A minibinder for the N-terminal domain of DjlA

The surface we are covering belongs to a bacterial protein containing the N-terminal domain of the co-chaperone DjlA. It is mostly helical, with hydrophobic side chains set among acidic and basic ones, and our binder lays two helices against it.

The target sequence: MITLIKKMFQGGEKEKQASFTDSEMKKRIAACVLLLEVAHADDECSPAEMAHIVETVKARFALSQAYATELLELADRERRNSVDLWQFTNYLNQKLSKDEKMAVLEDVWRIIFVDGHLEMHEDHLAHKLANLLQLTHKELIDVKLKAKAGG

The starting binder, 63 residues long: SEARREAEEIVRQAQLRYFAQVHRAVEAGGYSNEEIDALVLEMRGEVREVREALEKLVAEAEQ

Predicted starting complex, target first:
Amino acid sequence: MITLIKKMFQGGEKEKQASFTDSEMKKRIAACVLLLEVAHADDECSPAEMAHIVETVKARFALSQAYATELLELADRERRNSVDLWQFTNYLNQKLSKDEKMAVLEDVWRIIFVDGHLEMHEDHLAHKLANLLQLTHKELIDVKLKAKAGG
Amino acid sequence: SEARREAEEIVRQAQLRYFAQVHRAVEAGGYSNEEIDALVLEMRGEVREVREALEKLVAEAEQ
């Protein structure tokens, strides 16, 4: 069977299109880093918590199962390679609208609420992320209530 | 060790390059979710082979 990779490269890829596509990929990686940071805030991410994150990412970006799983594994590697969250939040501030940043923060709250318990360090981290994303306290609380009602 | 850190960086760069190719396929369209999943599985196999080869070289270097 000819692999799908070979089929993709026979058509001649455009370099300019690849550069634009890489920007969208970087936005997705940065957003996933924030979700993973929250998931790992107190200890290792459980299988049930990881499955919830995969579904959240699939829904947010309209992705297949394996693509979302791989995106999250790549994002986790980038997270462990970084000294702090600033490089990721700075990138998102340059590339996302306020509404898009609020959507990311809503997903953060959904991950925090997955086990039904809000820990003080998770709440602190959500406030830190809102500040780094240049969102107000009101915006943080608005998406918190939205995530709680939807979830 | 430095050899292990270098190998890990090579694997990281390979994973980024392969995933960028899959991402471009997703953005271009024309592939089903099943086809994209097959591409991801193939990419994971290739990255695994690179990692295994580098791990053997690192083990030899540390002996």

Every structure here is predicted, and every verdict on binding is computed from those structures rather than measured. We compare each candidate with the reference, the best design so far. Mutations are always in the binder, whose first helix runs to about position 30.

We begin with Gln15Arg/Val26His. Gln15 hydrogen-bonds to the target's Glu70 and Arg77 and touches Leu74, while Val26 rests on the target's Tyr67. The pair leaves a far stronger predicted binder, which becomes the reference. The pose shifts, and Arg15 lies against Leu74 and Arg77 despite the like charge. His26 keeps Tyr67, reaches Leu63 and hydrogen-bonds to the backbone of Ala62. That polar anchor may help, though we cannot divide the credit.

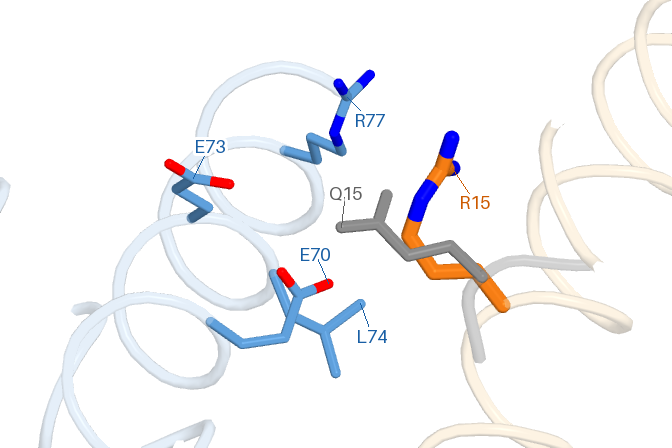
Gln15Arg near the target's Glu70, Glu73, Leu74 and Arg77, with the old side chain gray, the new one orange and target residues blue. Only one of the repeated predictions is pictured each time, with dashes for its possible hydrogen bonds; some don't hold up in repeat predictions, and the text doesn't count them.

Next is Arg24Leu/His26Thr. Arg24 touches the target's Thr21 and forms a salt bridge with its Asp22, and His26 holds the anchor we just saw. Applied to the reference, these mutations yield a far looser binder in the model. Leu24 only grazes Thr21, and Thr26 keeps just Tyr67. Losing both the salt bridge and the backbone hydrogen bond probably explains it.

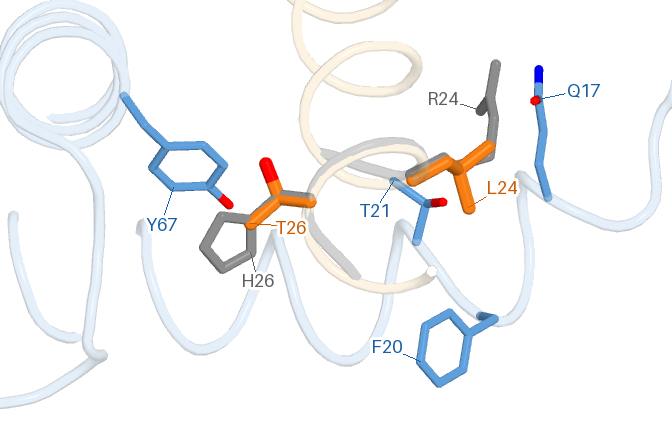
Arg24Leu/His26Thr, overlaid, with the target's Phe20, Thr21 and Tyr67.

Glu35Tyr/Glu42Asp takes us to the second helix, where Glu35 has no steady partner and Glu42 brushes the target's Ile2. Once these are made, the predicted interaction is essentially preserved, and we keep the reference. The pose moves, but neither new residue engages the target, which may be why little changes.

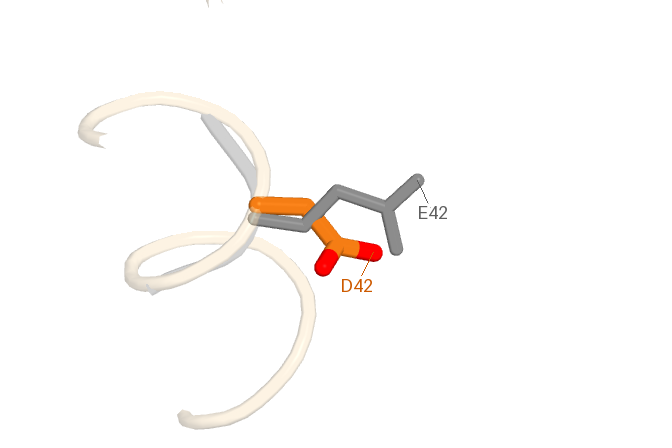
Glu42Asp, overlaid, with no target residue close enough to draw.

Now consider Phe19Tyr/Arg24Lys/Glu35Gln/Val40Ser. Phe19 sits among the target's Met25, Tyr67, Glu70, Leu71 and Leu74. Arg24 pairs with Asp22, Glu35 is free, and Val40 touches the target's Ala66 and Glu70. This set leaves a much weaker predicted binder, with no reliable placement on the target. Adding hydroxyls at two hydrophobic contacts could be costly, but no single mutation can be blamed.

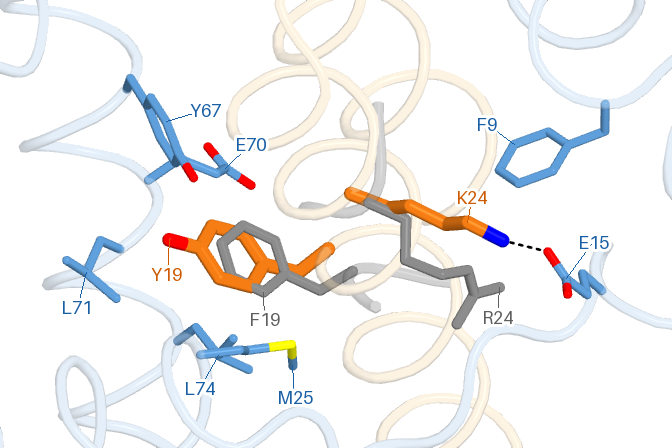
Phe19Tyr/Arg24Lys with target residues including Met25, Tyr67, Leu71 and Leu74.

Phe19Ser/Ile36Gln changes the same ring, along with an isoleucine that leans on the target's Tyr67. The modelled result is a far looser binder, again without a trustworthy pose. Both replacements are polar, and they plausibly strip away the hydrophobic surface that covers Tyr67 and its neighbors.

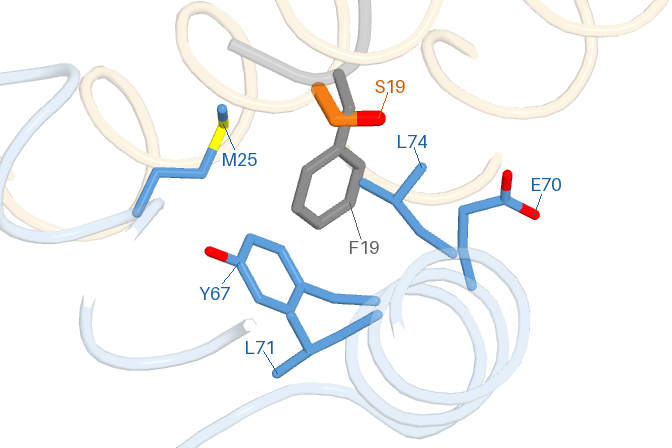
Phe19Ser, laid onto the reference pose, with the target's Met25, Tyr67, Leu71 and Leu74.

In Arg12Glu/His23Val, the outgoing arginine pairs with the target's Glu78. The histidine hydrogen-bonds to the target's Tyr67 and Thr21 backbone, and touches Thr21, Glu24 and Met25. With these mutations, the predicted interaction is undermined. In a shifted pose, Glu12 pairs with Arg77 but sits near the like-charged Glu78. Val23 still touches Thr21 and Met25, but cannot make the histidine's hydrogen bonds, a likely cost.

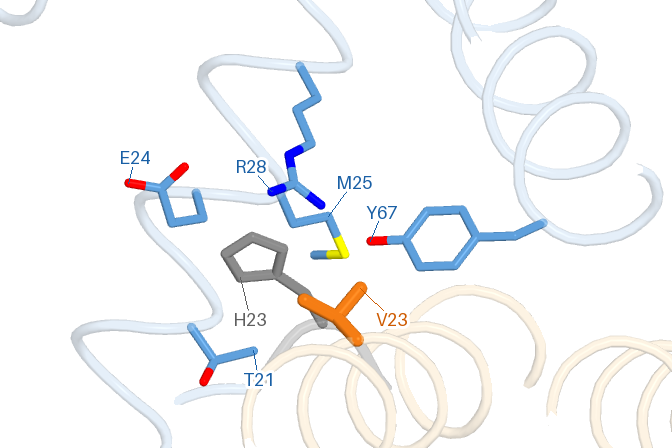
His23Val with the target's Thr21, Glu24, Met25 and Tyr67.

Arg24Thr/Glu27Tyr replaces two charged residues, which pair with the target's Asp22 and Arg28 respectively. It leaves a binder predicted to be much weaker. Thr24 hydrogen-bonds to Thr21, and Tyr27 lies on the target's Phe20, Thr21 and Glu24. These contacts apparently fail to repay the lost salt bridges, and the binder's Leu16 also lets go of Leu74.

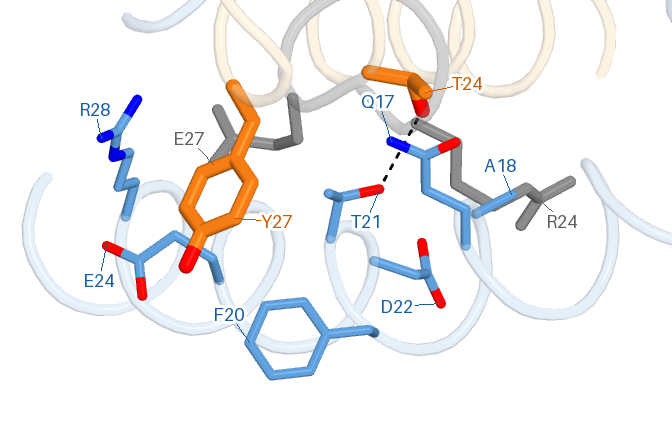
Arg24Thr/Glu27Tyr with the target's Phe20, Thr21, Asp22, Glu24 and Arg28.

Arg24Phe/Leu39Tyr changes that arginine beside Asp22 again, plus a leucine with no steady contact. The computed outcome is a far looser binder. Phe24 finds the target's Phe9 and Thr21, and Tyr39 finds its Ile5. Every replacement of Arg24 so far accompanies a large loss, suggesting that arginine suits this polar spot, although it never changes alone.

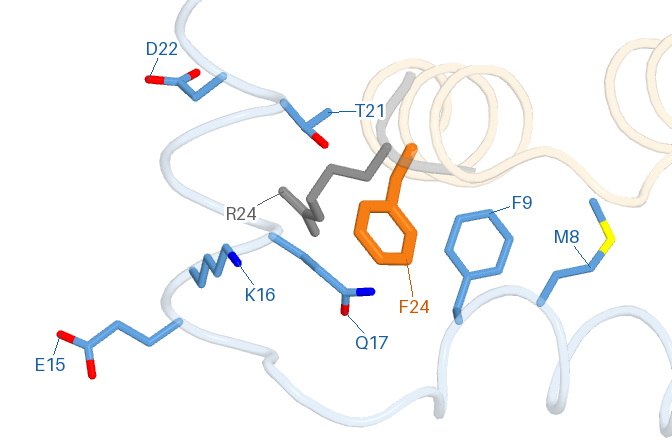
Arg24Phe with the target's Phe9, Thr21 and Asp22.

We turn to Arg15Asn/Arg44Met. Arg15 lies along the target's Leu74 and Arg77, and Arg44 forms salt bridges with its Glu70 and Glu73. Once both are replaced, the modelled interaction is weakened. Asn15 keeps only Leu74, and Met44 hardly reaches Glu70. Removing positive charge beside these glutamates is a reasonable explanation.

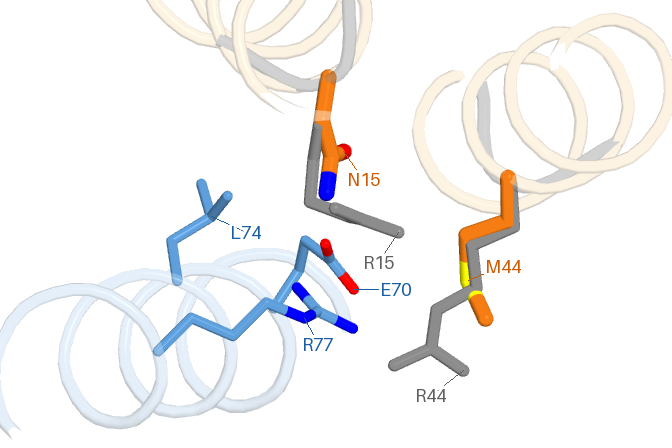
Arg15Asn/Arg44Met, overlaid, with the target's Glu70, Leu74 and Arg77.

Arg12Lys/Tyr31Gln alters the partner of the target's Glu78 and a loop tyrosine that has no steady contact. It leaves a far weaker binder in the prediction. The pose shifts, Lys12 barely reaches Glu78, and Gln31 stays unengaged. A salt bridge is gone, but the contacts hardly explain so large a drop.

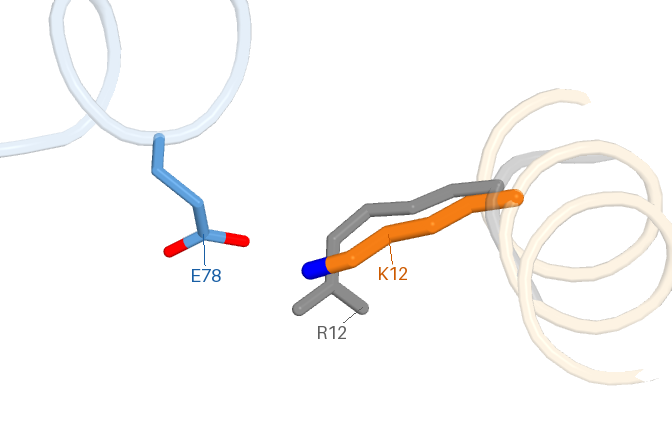
Arg12Lys, overlaid, with the target's Glu78.

In Phe19Met/Tyr31Trp/Leu39Phe/Glu42Met, only Phe19 starts with substantial contacts, in its pocket between the target's Met25 and Leu74. Together these yield a much looser predicted binder. The pose moves, and Met19 keeps Tyr67, Glu70 and Leu71 but loses Met25 and Leu74. The other new residues find no steady partners. A flexible chain probably fills this pocket less well than the ring.

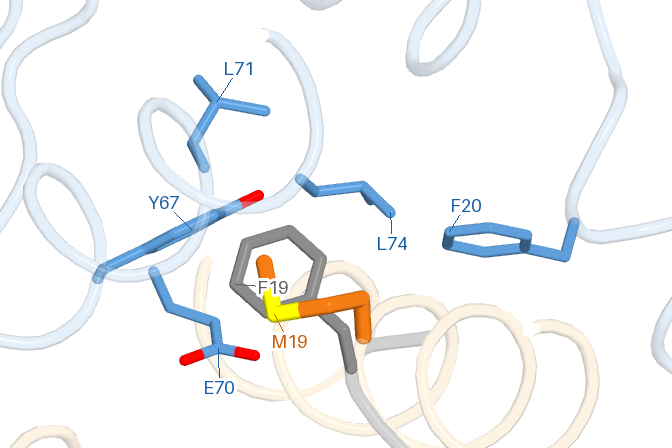
Phe19Met, overlaid, with the target's Tyr67, Glu70, Leu71 and Leu74.

Now take Tyr18Leu/Met43Lys. Tyr18 skims the target's Phe9, and Met43 rests on its Glu70. With this pair in place, the predicted interaction is strengthened, and we adopt it as the reference. Neither new residue holds a steady contact. The pose shifts, bringing the binder's Arg17 onto the target's Lys16 and the binder's Leu57 onto Met1, so the benefit may be indirect.

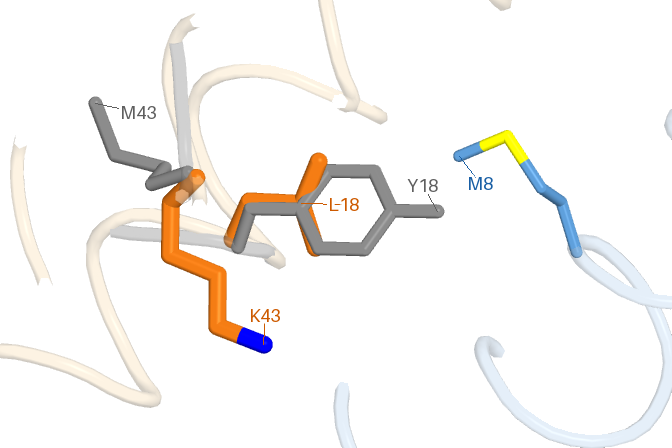
Tyr18Leu/Met43Lys, overlaid, with the target's Met8.

Arg15Lys/Arg17Met follows. In the new reference, Arg15 lies against the target's Arg77, and Arg17 against its Gly12 and Lys16. The mutations leave a far weaker modelled binder. Lys15 touches Leu74 and remains near Arg77's charge, Met17 only grazes the target's Phe9 and Ala18, and the binder's Leu16 loses Leu74. Charge alone may not be enough at position 15.

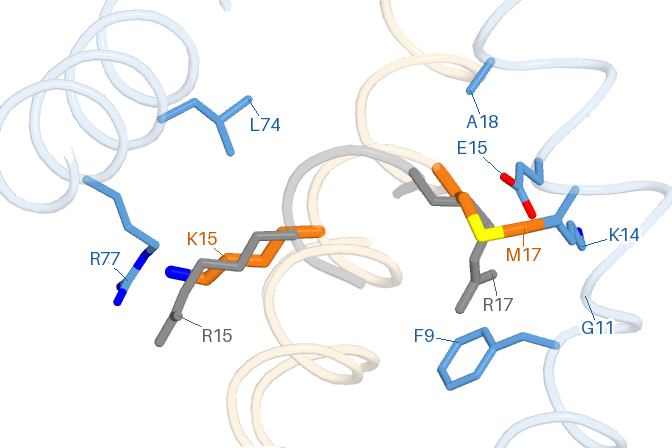
Arg15Lys/Arg17Met with target residues including Phe9, Ala18, Leu74 and Arg77.

Arg17Asn/Phe19Val/Ala20His/Leu57Val changes that same Arg17 and the pocket-filling Phe19. Of the others, Ala20 touches the target's Ser19 and Met25, and Leu57 its Met1, Ile2 and Ile5. The set yields a looser binder by prediction. In a shifted pose, Asn17 has no steady partner, Val19 loses Tyr67 and Leu71, His20 keeps Met25, and Val57 keeps only Ile5. Thinner packing seems the likely cause.

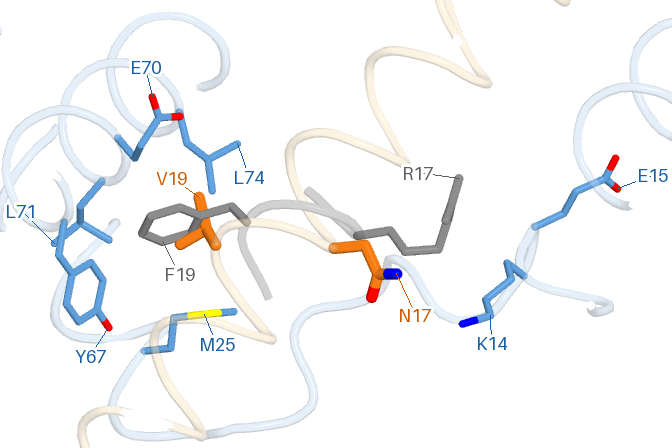
Arg17Asn/Phe19Val with target residues including Met25, Tyr67, Leu71 and Leu74.

His26Pro/Ala53Leu replaces the histidine that holds the target's Ala62 backbone and Tyr67, and an alanine without steady contacts. Once these are made, the computed interaction is badly undermined, and no dependable pose emerges. Proline cannot donate the hydrogen bond and may also distort the first helix.

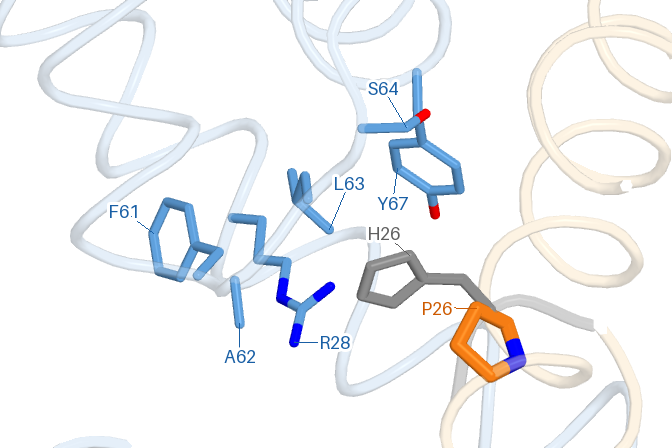
His26Pro with the target's Ala62, Leu63, Ser64 and Tyr67.

Arg15Leu/Arg17Trp revisits the arginines facing the target's Arg77 and its Gly12 and Lys16. It leaves a binder expected to be far weaker. Leu15 still touches Arg77, while Trp17 scarcely meets the target's Met8. Removing the like charge brings no evident rescue, and the bulky ring seems to find no snug seat.

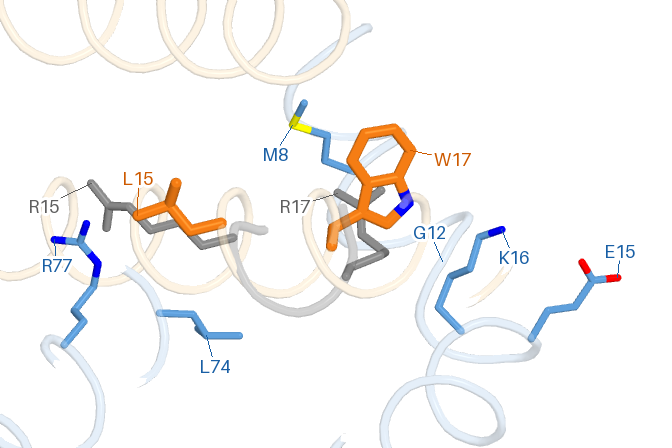
Arg15Leu/Arg17Trp with the target's Met8, Gly12, Lys16, Leu74 and Arg77.

In Gln21Tyr/Val22Met, the glutamine has no steady contact and the valine sits on the target's Tyr67. This pair yields a much looser predicted binder that cannot be placed with confidence. Larger side chains might crowd the area around Tyr67, but without a pose that is conjecture.

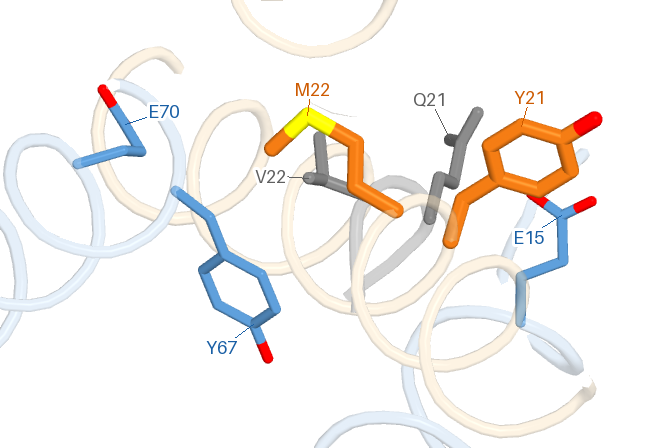
Gln21Tyr/Val22Met with the target's Glu15, Tyr67 and Glu70.

Next comes Arg12Lys/Gln13Leu/Arg17Phe/Lys43Met. Arg12 pairs with the target's Glu78, Gln13 brushes its Lys16, Arg17 touches Gly12 and Lys16, and Lys43 is free. With these in place, the modelled interaction is strengthened, giving us a new reference. The pose shifts, and Phe17 nestles among the target's Leu4, Lys7, Met8 and Phe20. Leu13 meets the target's Gln17, the restored Met43 returns to Glu70, and Arg15 gains salt bridges with Glu70 and Glu73. Lys12 has no steady partner, so the Glu78 bridge appears dispensable here. The new hydrophobic cluster is an attractive explanation, though no candidate isolates it.

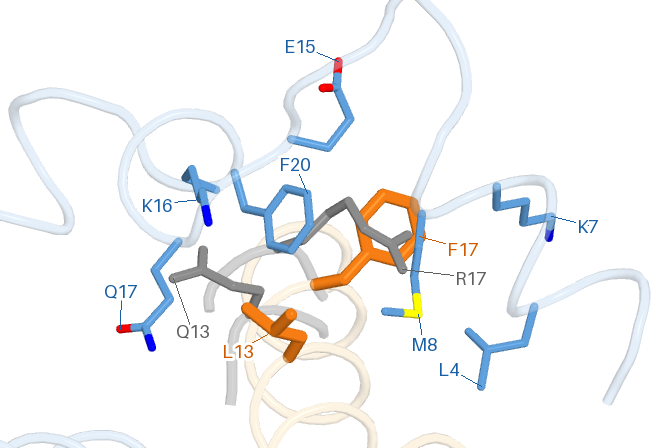
Gln13Leu/Arg17Phe with the target's Leu4, Lys7, Met8, Gln17 and Phe20.

Then we have His23Asp/Val40Ile. His23 now hydrogen-bonds to the target's Asp22 and Tyr67 and lies against its Glu24 and Met25, while Val40 touches Ala66. The pair leaves a far weaker predicted binder, with no credible pose. An aspartate beside Asp22 and Glu24 would probably be repelled, and the larger isoleucine may contribute.

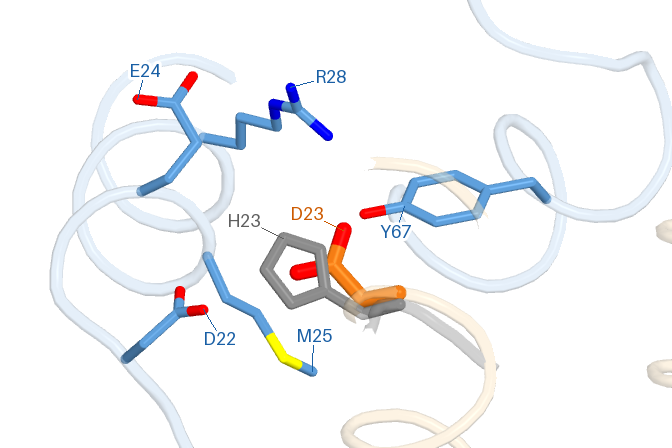
His23Asp, laid onto the reference pose, with the target's Asp22, Glu24, Met25 and Tyr67.

The best design overall therefore carries Arg12Lys/Gln13Leu/Gln15Arg/Arg17Phe/Tyr18Leu/Val26His. It has a confidently modelled interface and is predicted to bind far better than the start.

Its sequence: SEARREAEEIVKLARLFLFAQVHRAHEAGGYSNEEIDALVLEMRGEVREVREALEKLVAEAEQ

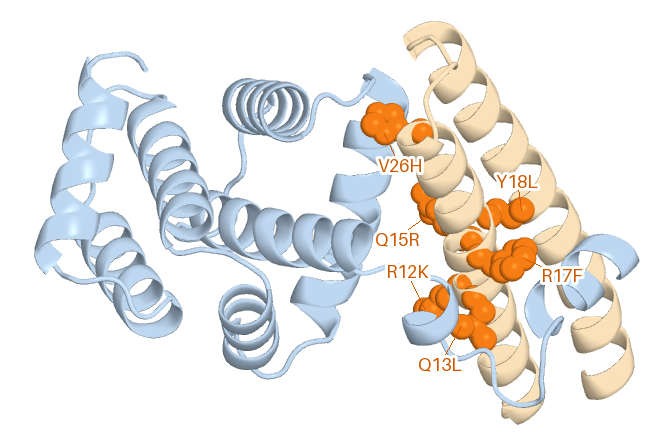
The final complex, with the target pale blue, the binder pale orange and side chains that differ from the start as orange spheres.

So what does this target want? Remembering that mutations always came in groups, the predictions favor phenylalanine at binder position 19, among the target's Met25, Tyr67, Leu71 and Leu74. They also favor phenylalanine at 17, against the target's Leu4, Met8 and Phe20. Around the target's Tyr67 and Ala66, they favor histidines at binder positions 23 and 26 for hydrogen bonding, and modest hydrophobic side chains at 22, 36 and 40.

At the edges, they favor binder arginines at 15 and 44 facing the target's Glu70 and Glu73, and Glu27 facing its Arg28. The binder's Arg24 is worth keeping too, and ends up hydrogen-bonded to the target's Phe20 backbone. They argue against smaller or more polar residues at 19, an acid at 23, proline at 26, and trading the salt bridges at 24, 27 or 44 for extra packing.